Mutating a minibinder against epoxide hydrolase EphG

The target was epoxide hydrolase EphG from Mycobacteriales.

Target sequence: MTDEAPETLVPTTDNASLVEKFLFALADEDFDTVESLAAPELVWQNVGLPSIRGRARIMALLRRGEGKVGFAVKFHRIAGEGNTVLTERTDAIIIGPLRLQFWVCGAFELRDGQITLWRDYFDLLDCLVKAPLRAIAGIAIPSLRPRF

Starting binder sequence: GNLFEKLDEFFELYDEIAEDEDGFDEDGEGFEELLLFAFDALDDDDDLESYFAAFFSLPFTFVLTFIEYNYRQYYHQ

Predicted complex (target, then binder):
């Protein structure tokens, strides 16, 4: 009987690091890396809205924005336990000179090193009112442009 | 201007999706179509009106989809 040594060899990459890699790859428009970290059955959920199901559908949406809609992310907190990763972030959606920047909390589920659930919660007042107003103000008054 | 024309096209798309009994169902196809419109508004050159059309289409997509999806979930499941 081959005794598999206790796995003192190589620690597994933790799920929190994979989520960070996923969102930073998206921000870099490295869609091959984004896709490699997504399970075929990935569900992208913006809470309150219908889910978008399937890696192929989701990647088609993300790739459609290449070079047109920018993404940036700043992690405030990230914590993994088991197959779940929770994040507190500020995200930015960038459309030319307009920078839409808002708070996000996310819950991710992973399986075998791939993300199966990408669920984002955001404050509707922040996302739909304050962030748009800040983006517009930043065009008129550059010192007010949102940034990290 | 070009902005108002693009927004008119956005709301025409919304109206077509909203008339479909399955347009804003849990499968998310209507939501996806409105998102794609916002991205496609940026197919032209770097003009400010295209940036604003995409910029306004996103909040409208979220608000209108939120209303339609949640109304249908409560009354027409």
């Amino acid at each position: 009987m081959t005794d598999e040594a206790p796995e003192t060899l190589v620690p597994t990459t933790d799920n929190a690091s994979l989520v960070e890699k996923f969102l930073f790859a998206l921000a870099d428009e490295d869609f091959d890396t984004v896709e490699s970290l997504a399970a075929p059955e990935l569900v992208w959920q913006n809470v309150g809205l219908p889910s978008i199901r399937g890696r192929a559908r989701i990647m088609a949406l993300l790739r459609r924005g290449e070079g047109k809609v920018g993404f940036a992310v700043k992690f405030h907190r990230i914590a993994g336990e088991g197959n779940t990763v929770l994040t507190e972030r500020t995200d930015a959606i960038i459309i030319g000179p307009l920078r839409l920047q808002f708070w996000v909390c996310g819950a991710f589920e992973l399986r075998d090193g791939q993300i199966t659930l990408w669920r984002d919660y955001f404050d509707l007042l922040d996302c739909l009112v304050k962030a748009p107003l800040r983006a517009i103000a930043g065009i008129a008054i550059p010192s007010l442009r949102p940034r990290f | 201007g070009n902005l108002f024309e693009k927004l008119d096209e956005f709301f025409e798309l919304y109206d077509e999706i909203a008339e479909d009994e399955d347009g804003f169902d849990e499968d998310g196809e209507g939501f996806e179509e409105l998102l794609l419109f916002a991205f496609d508004a940026l197919d032209d050159d770097d003009d400010l009106e295209s940036y604003f059309a995409a910029f306004f289409s996103l909040p409208f997509t979220f608000v209108l989809t939120f209303i339609e999806y949640n109304y249908r979930q409560y009354y027409h499941q």

All structures and outcomes described here were computed, so they are plausible predictions that no experiment has checked.

The first variant, F52L, ranked about the same as the starting design, which remained the current lead. In the binder's third helix, Phe52 had rested against the target's Leu98, and the smaller leucine only grazed it. That close contact was apparently dispensable.

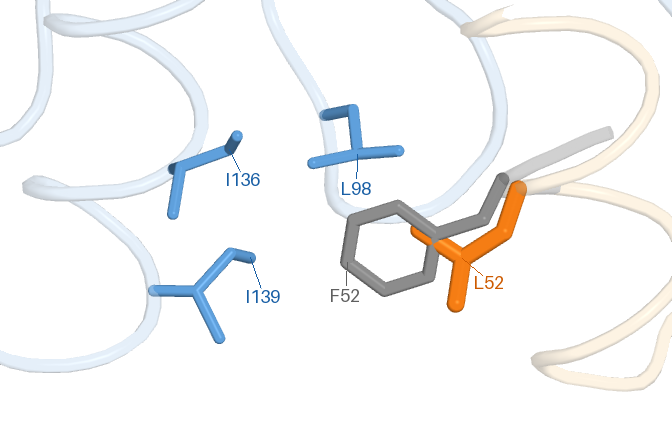
F52L near Leu98, Ile136 and Ile139, with the old side chain in gray, the new one in orange and the target's residues in blue. The close-ups each come from a single predicted structure, whose polar contacts are dashed; some don't hold up in repeat predictions, and the text doesn't count them.

L42D had a strongly negative predicted effect. Leu42, in the binder's second helix, had lain against the target's Lys68 and Ile95, and with aspartate the model could no longer place the binder reliably. A nearby lysine might seem to invite an acid, but the leucine was probably covering the hydrocarbon part of that lysine and the isoleucine, a job for which a short, charged group is poorly suited.

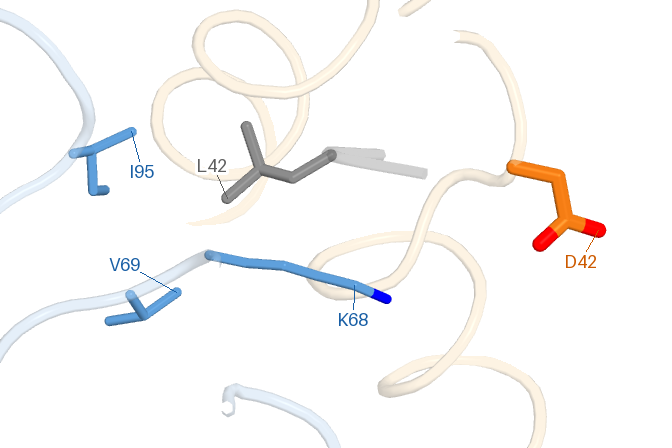
L42D, laid onto the earlier design's pose, with the target's Lys68, Val69 and Ile95.

Y69D also ranked far worse. Tyr69, in the third helix, had covered the target loop formed by Gly48, Leu49 and Pro50, and the variant had no dependable binding position. A flat ring fits well over glycine and proline, so the likely cost was replacing that broad surface with a small charge.

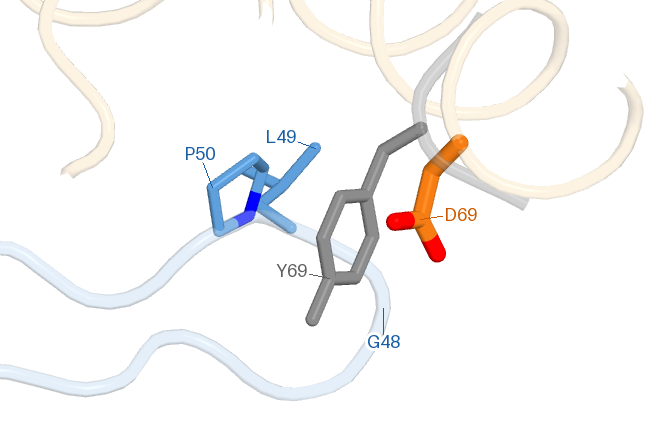
Y69D beside the target's Gly48, Leu49 and Pro50.

With L42M, predicted binding was essentially unchanged, and the mutation was not kept. Methionine reached the target's Lys68 and Ile95 just as leucine had. Taken with the aspartate result, this suggested that the site needed a nonpolar side chain but was flexible about its shape.

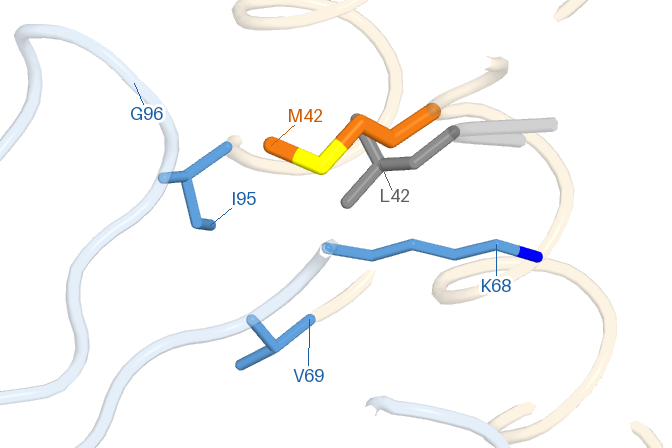
L42M with the target's Lys68, Val69, Ile95 and Gly96.

D27N + L36I ranked better and became the current lead. In a binder loop, Asn27 kept the backbone hydrogen bond that Asp27 had made to the target's Arg57. In the second helix, Ile36 met the target's Leu61 and Arg64, as Leu36 had. One mutation removed a charge and the other reshaped a hydrophobic side chain, but the unchanged partners did not explain the gain, and neither mutation could be credited alone.

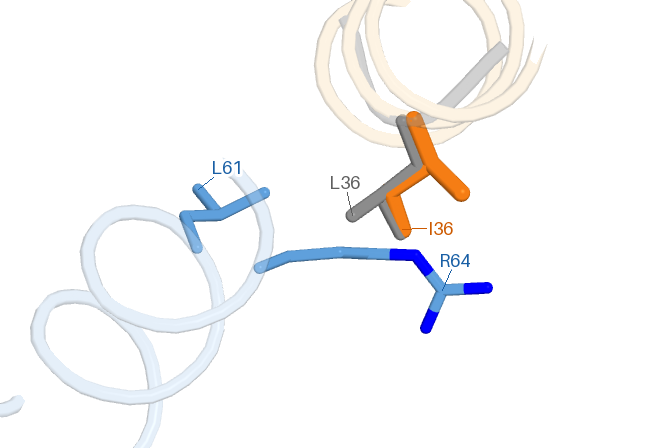
L36I against the target's Leu61 and Arg64.

Predicted binding was much weaker with Y51K. Tyr51, in the third helix, had lain across the target's Ile95, Gly96 and Pro97, whereas the lysine found no stable partner. The binder's Ala54 also lost Ile95, and its Phe55 lost Ala135 and Ile136. New contacts from binder Phe39 and Asp43 to the target's Lys68 did not compensate. In this background, removing the ring seemed to loosen the neighboring stretch of helix.

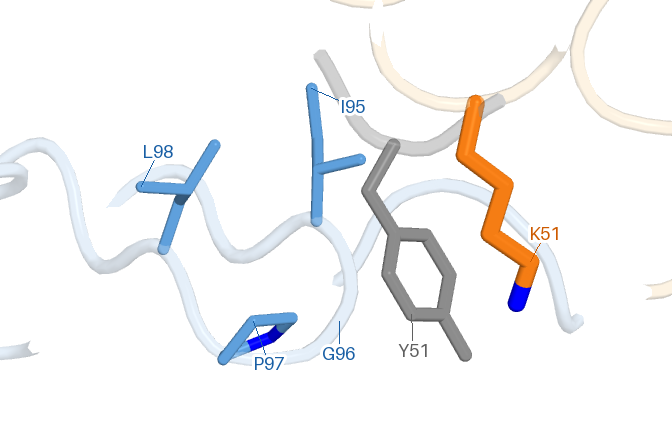
Y51K with the target's Ile95, Gly96, Pro97 and Leu98.

E26D made no appreciable difference to the ranking and was set aside. This binder loop residue only brushed the target's Pro50 and Ser51, whether as glutamate or aspartate. Shortening an acid at the margin of the interface presumably left little to gain or lose.

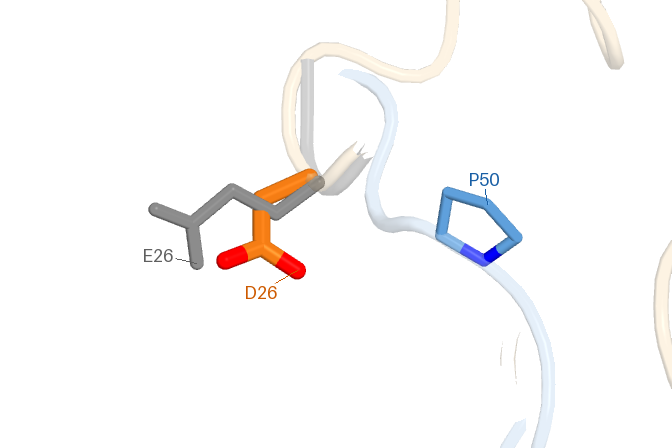
E26D near the target's Pro50.

For D43W + T65M, the predicted effect was strongly negative. Asp43, in the binder's second helix, had formed a salt bridge with the target's Lys68, while Thr65, in the third, had sat against Leu49 and Pro50. The variant could not be positioned with any certainty. Tryptophan cannot make that salt bridge, and the longer methionine may have crowded the target loop, but their effects could not be separated.

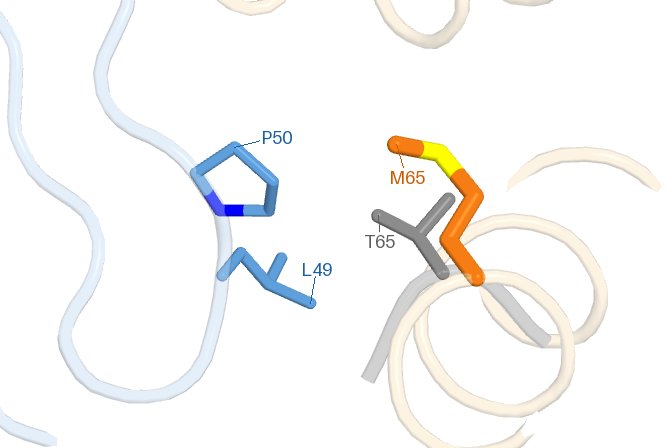
T65M beside the target's Leu49 and Pro50.

F55V + L58T ranked far below the current lead. Both positions lay in the third helix. Phe55 had nestled among the target's Leu98, Leu100, Pro132, Ala135 and Ile136, while Leu58 had only skimmed Ile93 and Ile95. No reliable arrangement of the complex emerged for the variant. Valine was probably too small to fill the phenylalanine's place, although the polar threonine may have contributed, and both new residues are relatively poor helix formers.

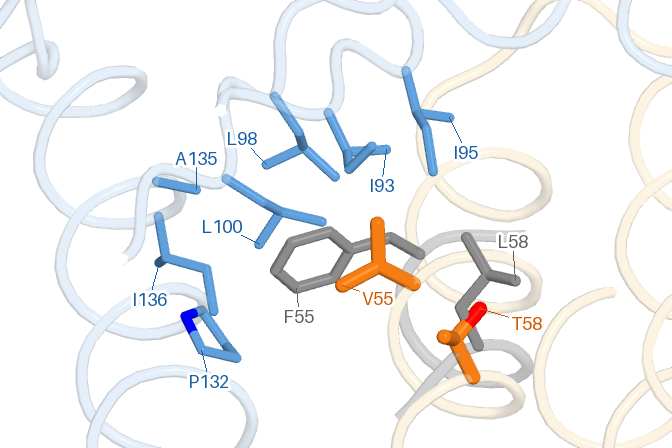
F55V + L58T with the target's Ile93, Ile95, Leu98, Leu100, Pro132, Ala135 and Ile136.

L35M left predicted binding about where it was and was not adopted. In the second helix, Leu35 had made only glancing contact with the target's Ile52, and the flexible methionine settled against Leu61 instead. Meanwhile, the binder's Gly28 lost a backbone hydrogen bond to the target's Arg57. The gain and loss may have offset each other, or both may have been minor.

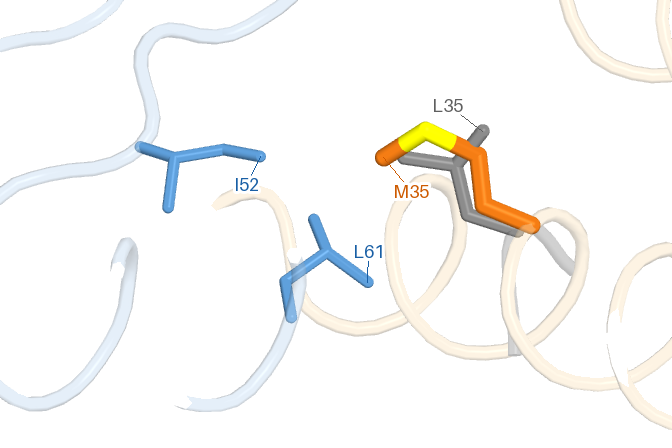
L35M with the target's Ile52 and Leu61.

P59L made predicted binding much stronger, and the variant became the current lead, retaining D27N + L36I. Pro59, within the third helix, had hardly reached the target's Leu128. Leucine fitted against both Leu128 and Pro132 on a target helix, and the binder's Phe39 gained contact with Gly65. The benefit plausibly had two sources: leucine covered more hydrophobic surface, and it restored the backbone NH that proline lacks, which should have steadied the binder's helix.

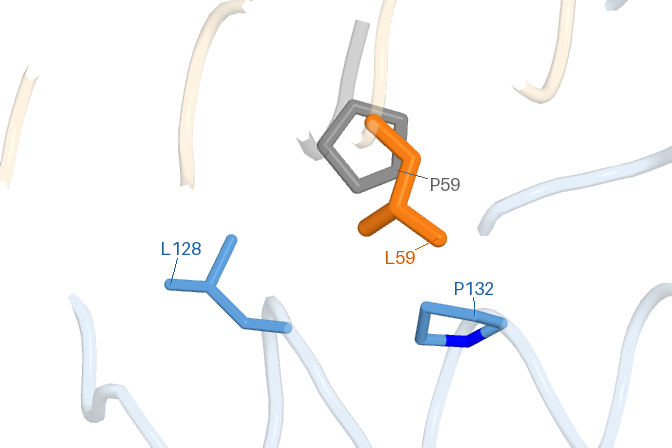
P59L against the target's Leu128 and Pro132.

Tried again on this new background, E26D ranked level with the current lead. The loop residue's faint contacts shifted from the target's Pro50 and Ser51 to Ser51 and Arg53. Although the aspartate approached an arginine, no salt bridge appeared, and the mutation was again left out.

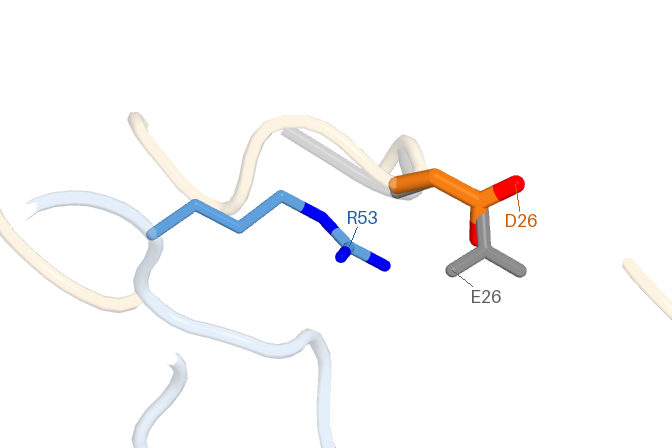
E26D near the target's Arg53.

The predicted effect of E26D + Y51H was neutral, so the current lead stood. Asp26 again lay loosely by the target's Ser51 and Arg53. His51 preserved the tyrosine's contacts with Ile95, Gly96 and Pro97, suggesting that a smaller, more polar ring could cover this part of the target adequately.

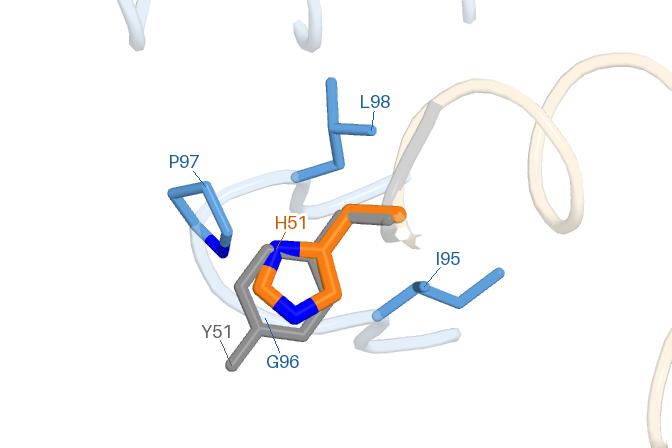
Y51H with the target's Ile95, Gly96, Pro97 and Leu98.

Y51K + V63L ranked about even with the current lead and was not carried forward. This time Lys51 stayed against the target's Ile95, Gly96 and Pro97, presumably using its hydrocarbon stem. Further along the third helix, Leu63 met the target's Leu128 as Val63 had, while binder Leu59 exchanged Leu128 for Leu100. The binder's Leu48 also gained Pro97, and its Phe52 gained Ile139. The contrast with Y51K alone suggested that the Leu59 background held the helix well enough to tolerate lysine, though V63L could also have helped.

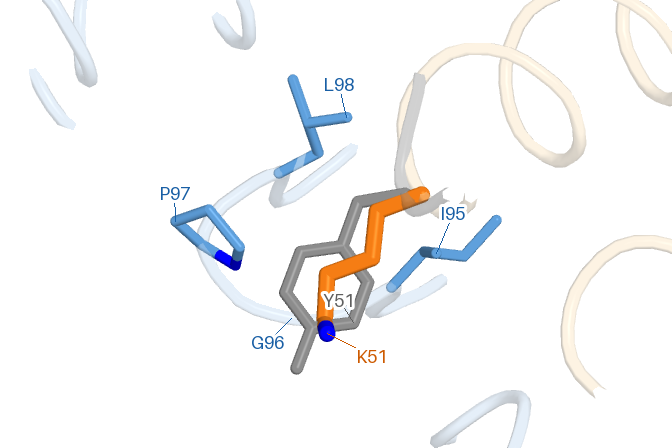
Y51K, from the variant with V63L, beside the target's Ile95, Gly96, Pro97 and Leu98.

With F55K, the predicted effect was sharply negative. Lys55 touched the target's Ile95 and Leu98 but gave up the phenylalanine's contacts with Leu100, Pro132, Ala135 and Ile136. The binder's Tyr51 slipped off Ile95 and Gly96, and its Gly28 lost the hydrogen bond to Arg57; extra contact between binder Asp43 and target Lys68 did not make up for this. Like the earlier valine variant, this pointed to a site needing a large hydrophobic group, here without a second mutation to cloud the result.

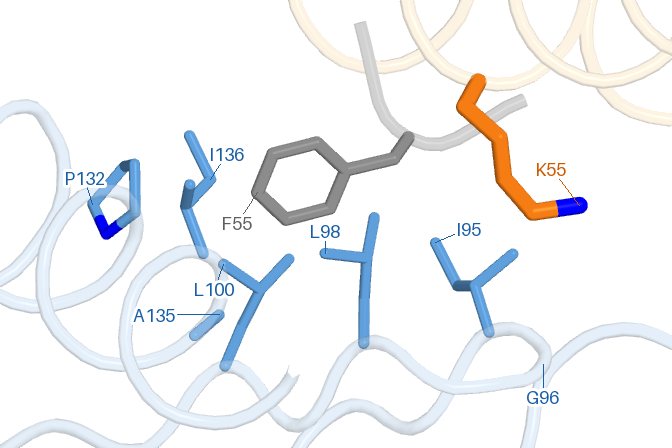
F55K with the target's Ile95, Gly96, Leu98, Leu100, Pro132, Ala135 and Ile136.

A38M + Y51K produced no clear change in predicted binding, and the current lead was retained. Ala38, in the second helix, had no lasting contact with the target, and methionine only just reached Val69. Lys51 kept the target's Ile95 and Gly96 but not Pro97, which was picked up by binder Leu48. The binder's Phe52 also gained Ile139, and its Leu58 gained Ile93. Lysine was thus tolerated with a different partner mutation, which supported a role for the shared Leu59 without proving it.

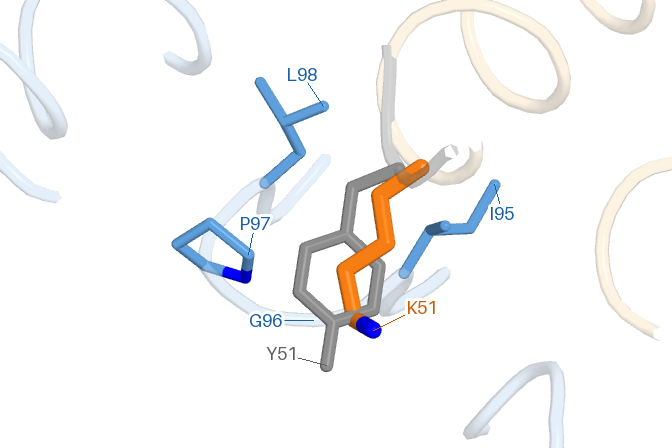
Y51K, from the variant with A38M, beside the target's Ile95, Gly96, Pro97 and Leu98.

V63L + N70H ranked neither better nor worse and was not kept. In the third helix, Leu63 maintained the valine's contact with the target's Leu128, while binder Leu59 again lost it, hinting that the two leucines competed for one surface. His70 preserved the asparagine's hydrogen bond to the backbone of target Gly48 and also leaned against that residue. Binder Phe52 gained Ile139 and Phe62 gained Phe122, but these additions brought no net benefit.

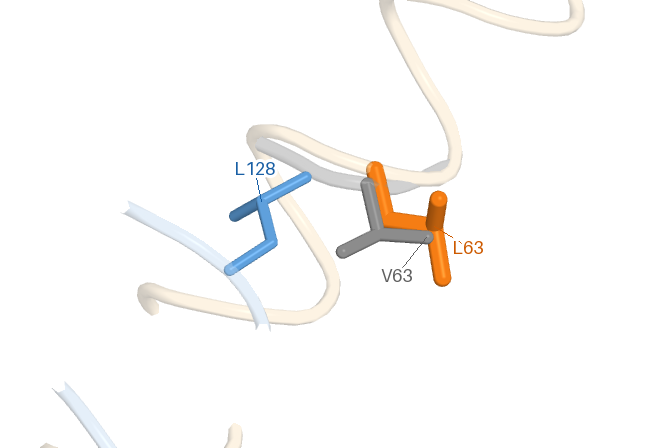
V63L against the target's Leu128.

Predicted binding was weaker with E26L + L42Q. In the loop, Leu26 remained as loosely associated with the target's Pro50 and Ser51 as the glutamate had been. Gln42 kept Lys68 but lost Ile95. The binder also lost the salt bridge from its Asp43 to Lys68, the contact from its Ile36 to Arg64, and the hydrogen bond from its Gly28 to Arg57. The polar glutamine was the likelier cause, given the aspartate and methionine results at position 42, but it was not tested alone.

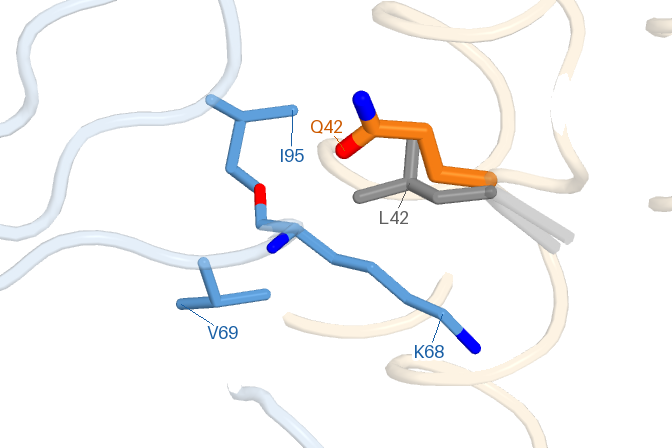
L42Q with the target's Lys68, Val69 and Ile95.

The best design overall carried D27N + L36I + P59L. It ranked far better than the starting design, and its interface was predicted with confidence.

Final binder sequence: GNLFEKLDEFFELYDEIAEDEDGFDENGEGFEELLIFAFDALDDDDDLESYFAAFFSLLFTFVLTFIEYNYRQYYHQ

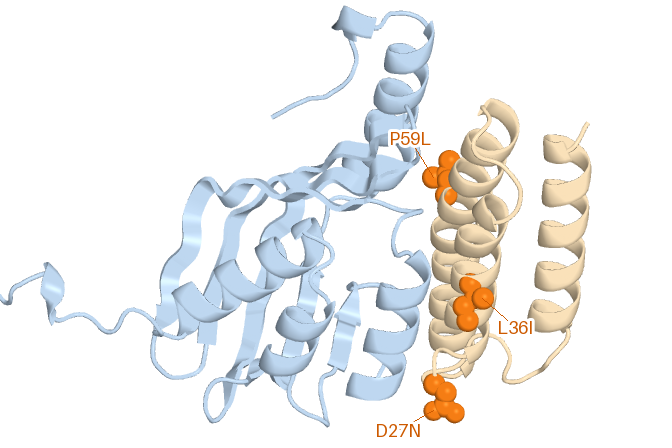
The whole final complex, with the target in pale blue, the binder in pale orange and the side chains that differ from the start as orange spheres.

Overall, the predictions favored a largely hydrophobic interface carried by the binder's second and third helices. They called for a large nonpolar side chain at binder position 55, where phenylalanine bridged the target's Leu98 and Leu100 and its helical residues Pro132, Ala135 and Ile136. They preferred leucine to proline at 59, facing Leu128 and Pro132, and tyrosine to aspartate at 69, over the loop from Gly48 to Pro50. At 42, leucine or methionine suited the target's Lys68 and Ile95. At 51, tyrosine or histidine served, while lysine was tolerated only in variants that also had Leu59 and another mutation.

Around these positions, the favored design retained salt bridges from binder Glu32, Asp40 and Asp43 to target Arg57, Arg64 and Lys68, respectively, and a hydrogen bond from position 70 to the Gly48 backbone, though none was shown individually to be essential. Asn27 and Ile36 were favored as a pair, while the conservative changes at 26, 35, 52 and 63 offered no evident advantage. The predictions argued against charge at 42, 55 or 69 and against proline at 59. They also cautioned, from paired mutations, against glutamine at 42, a small residue at 55, and enlarging 43 and 65 together.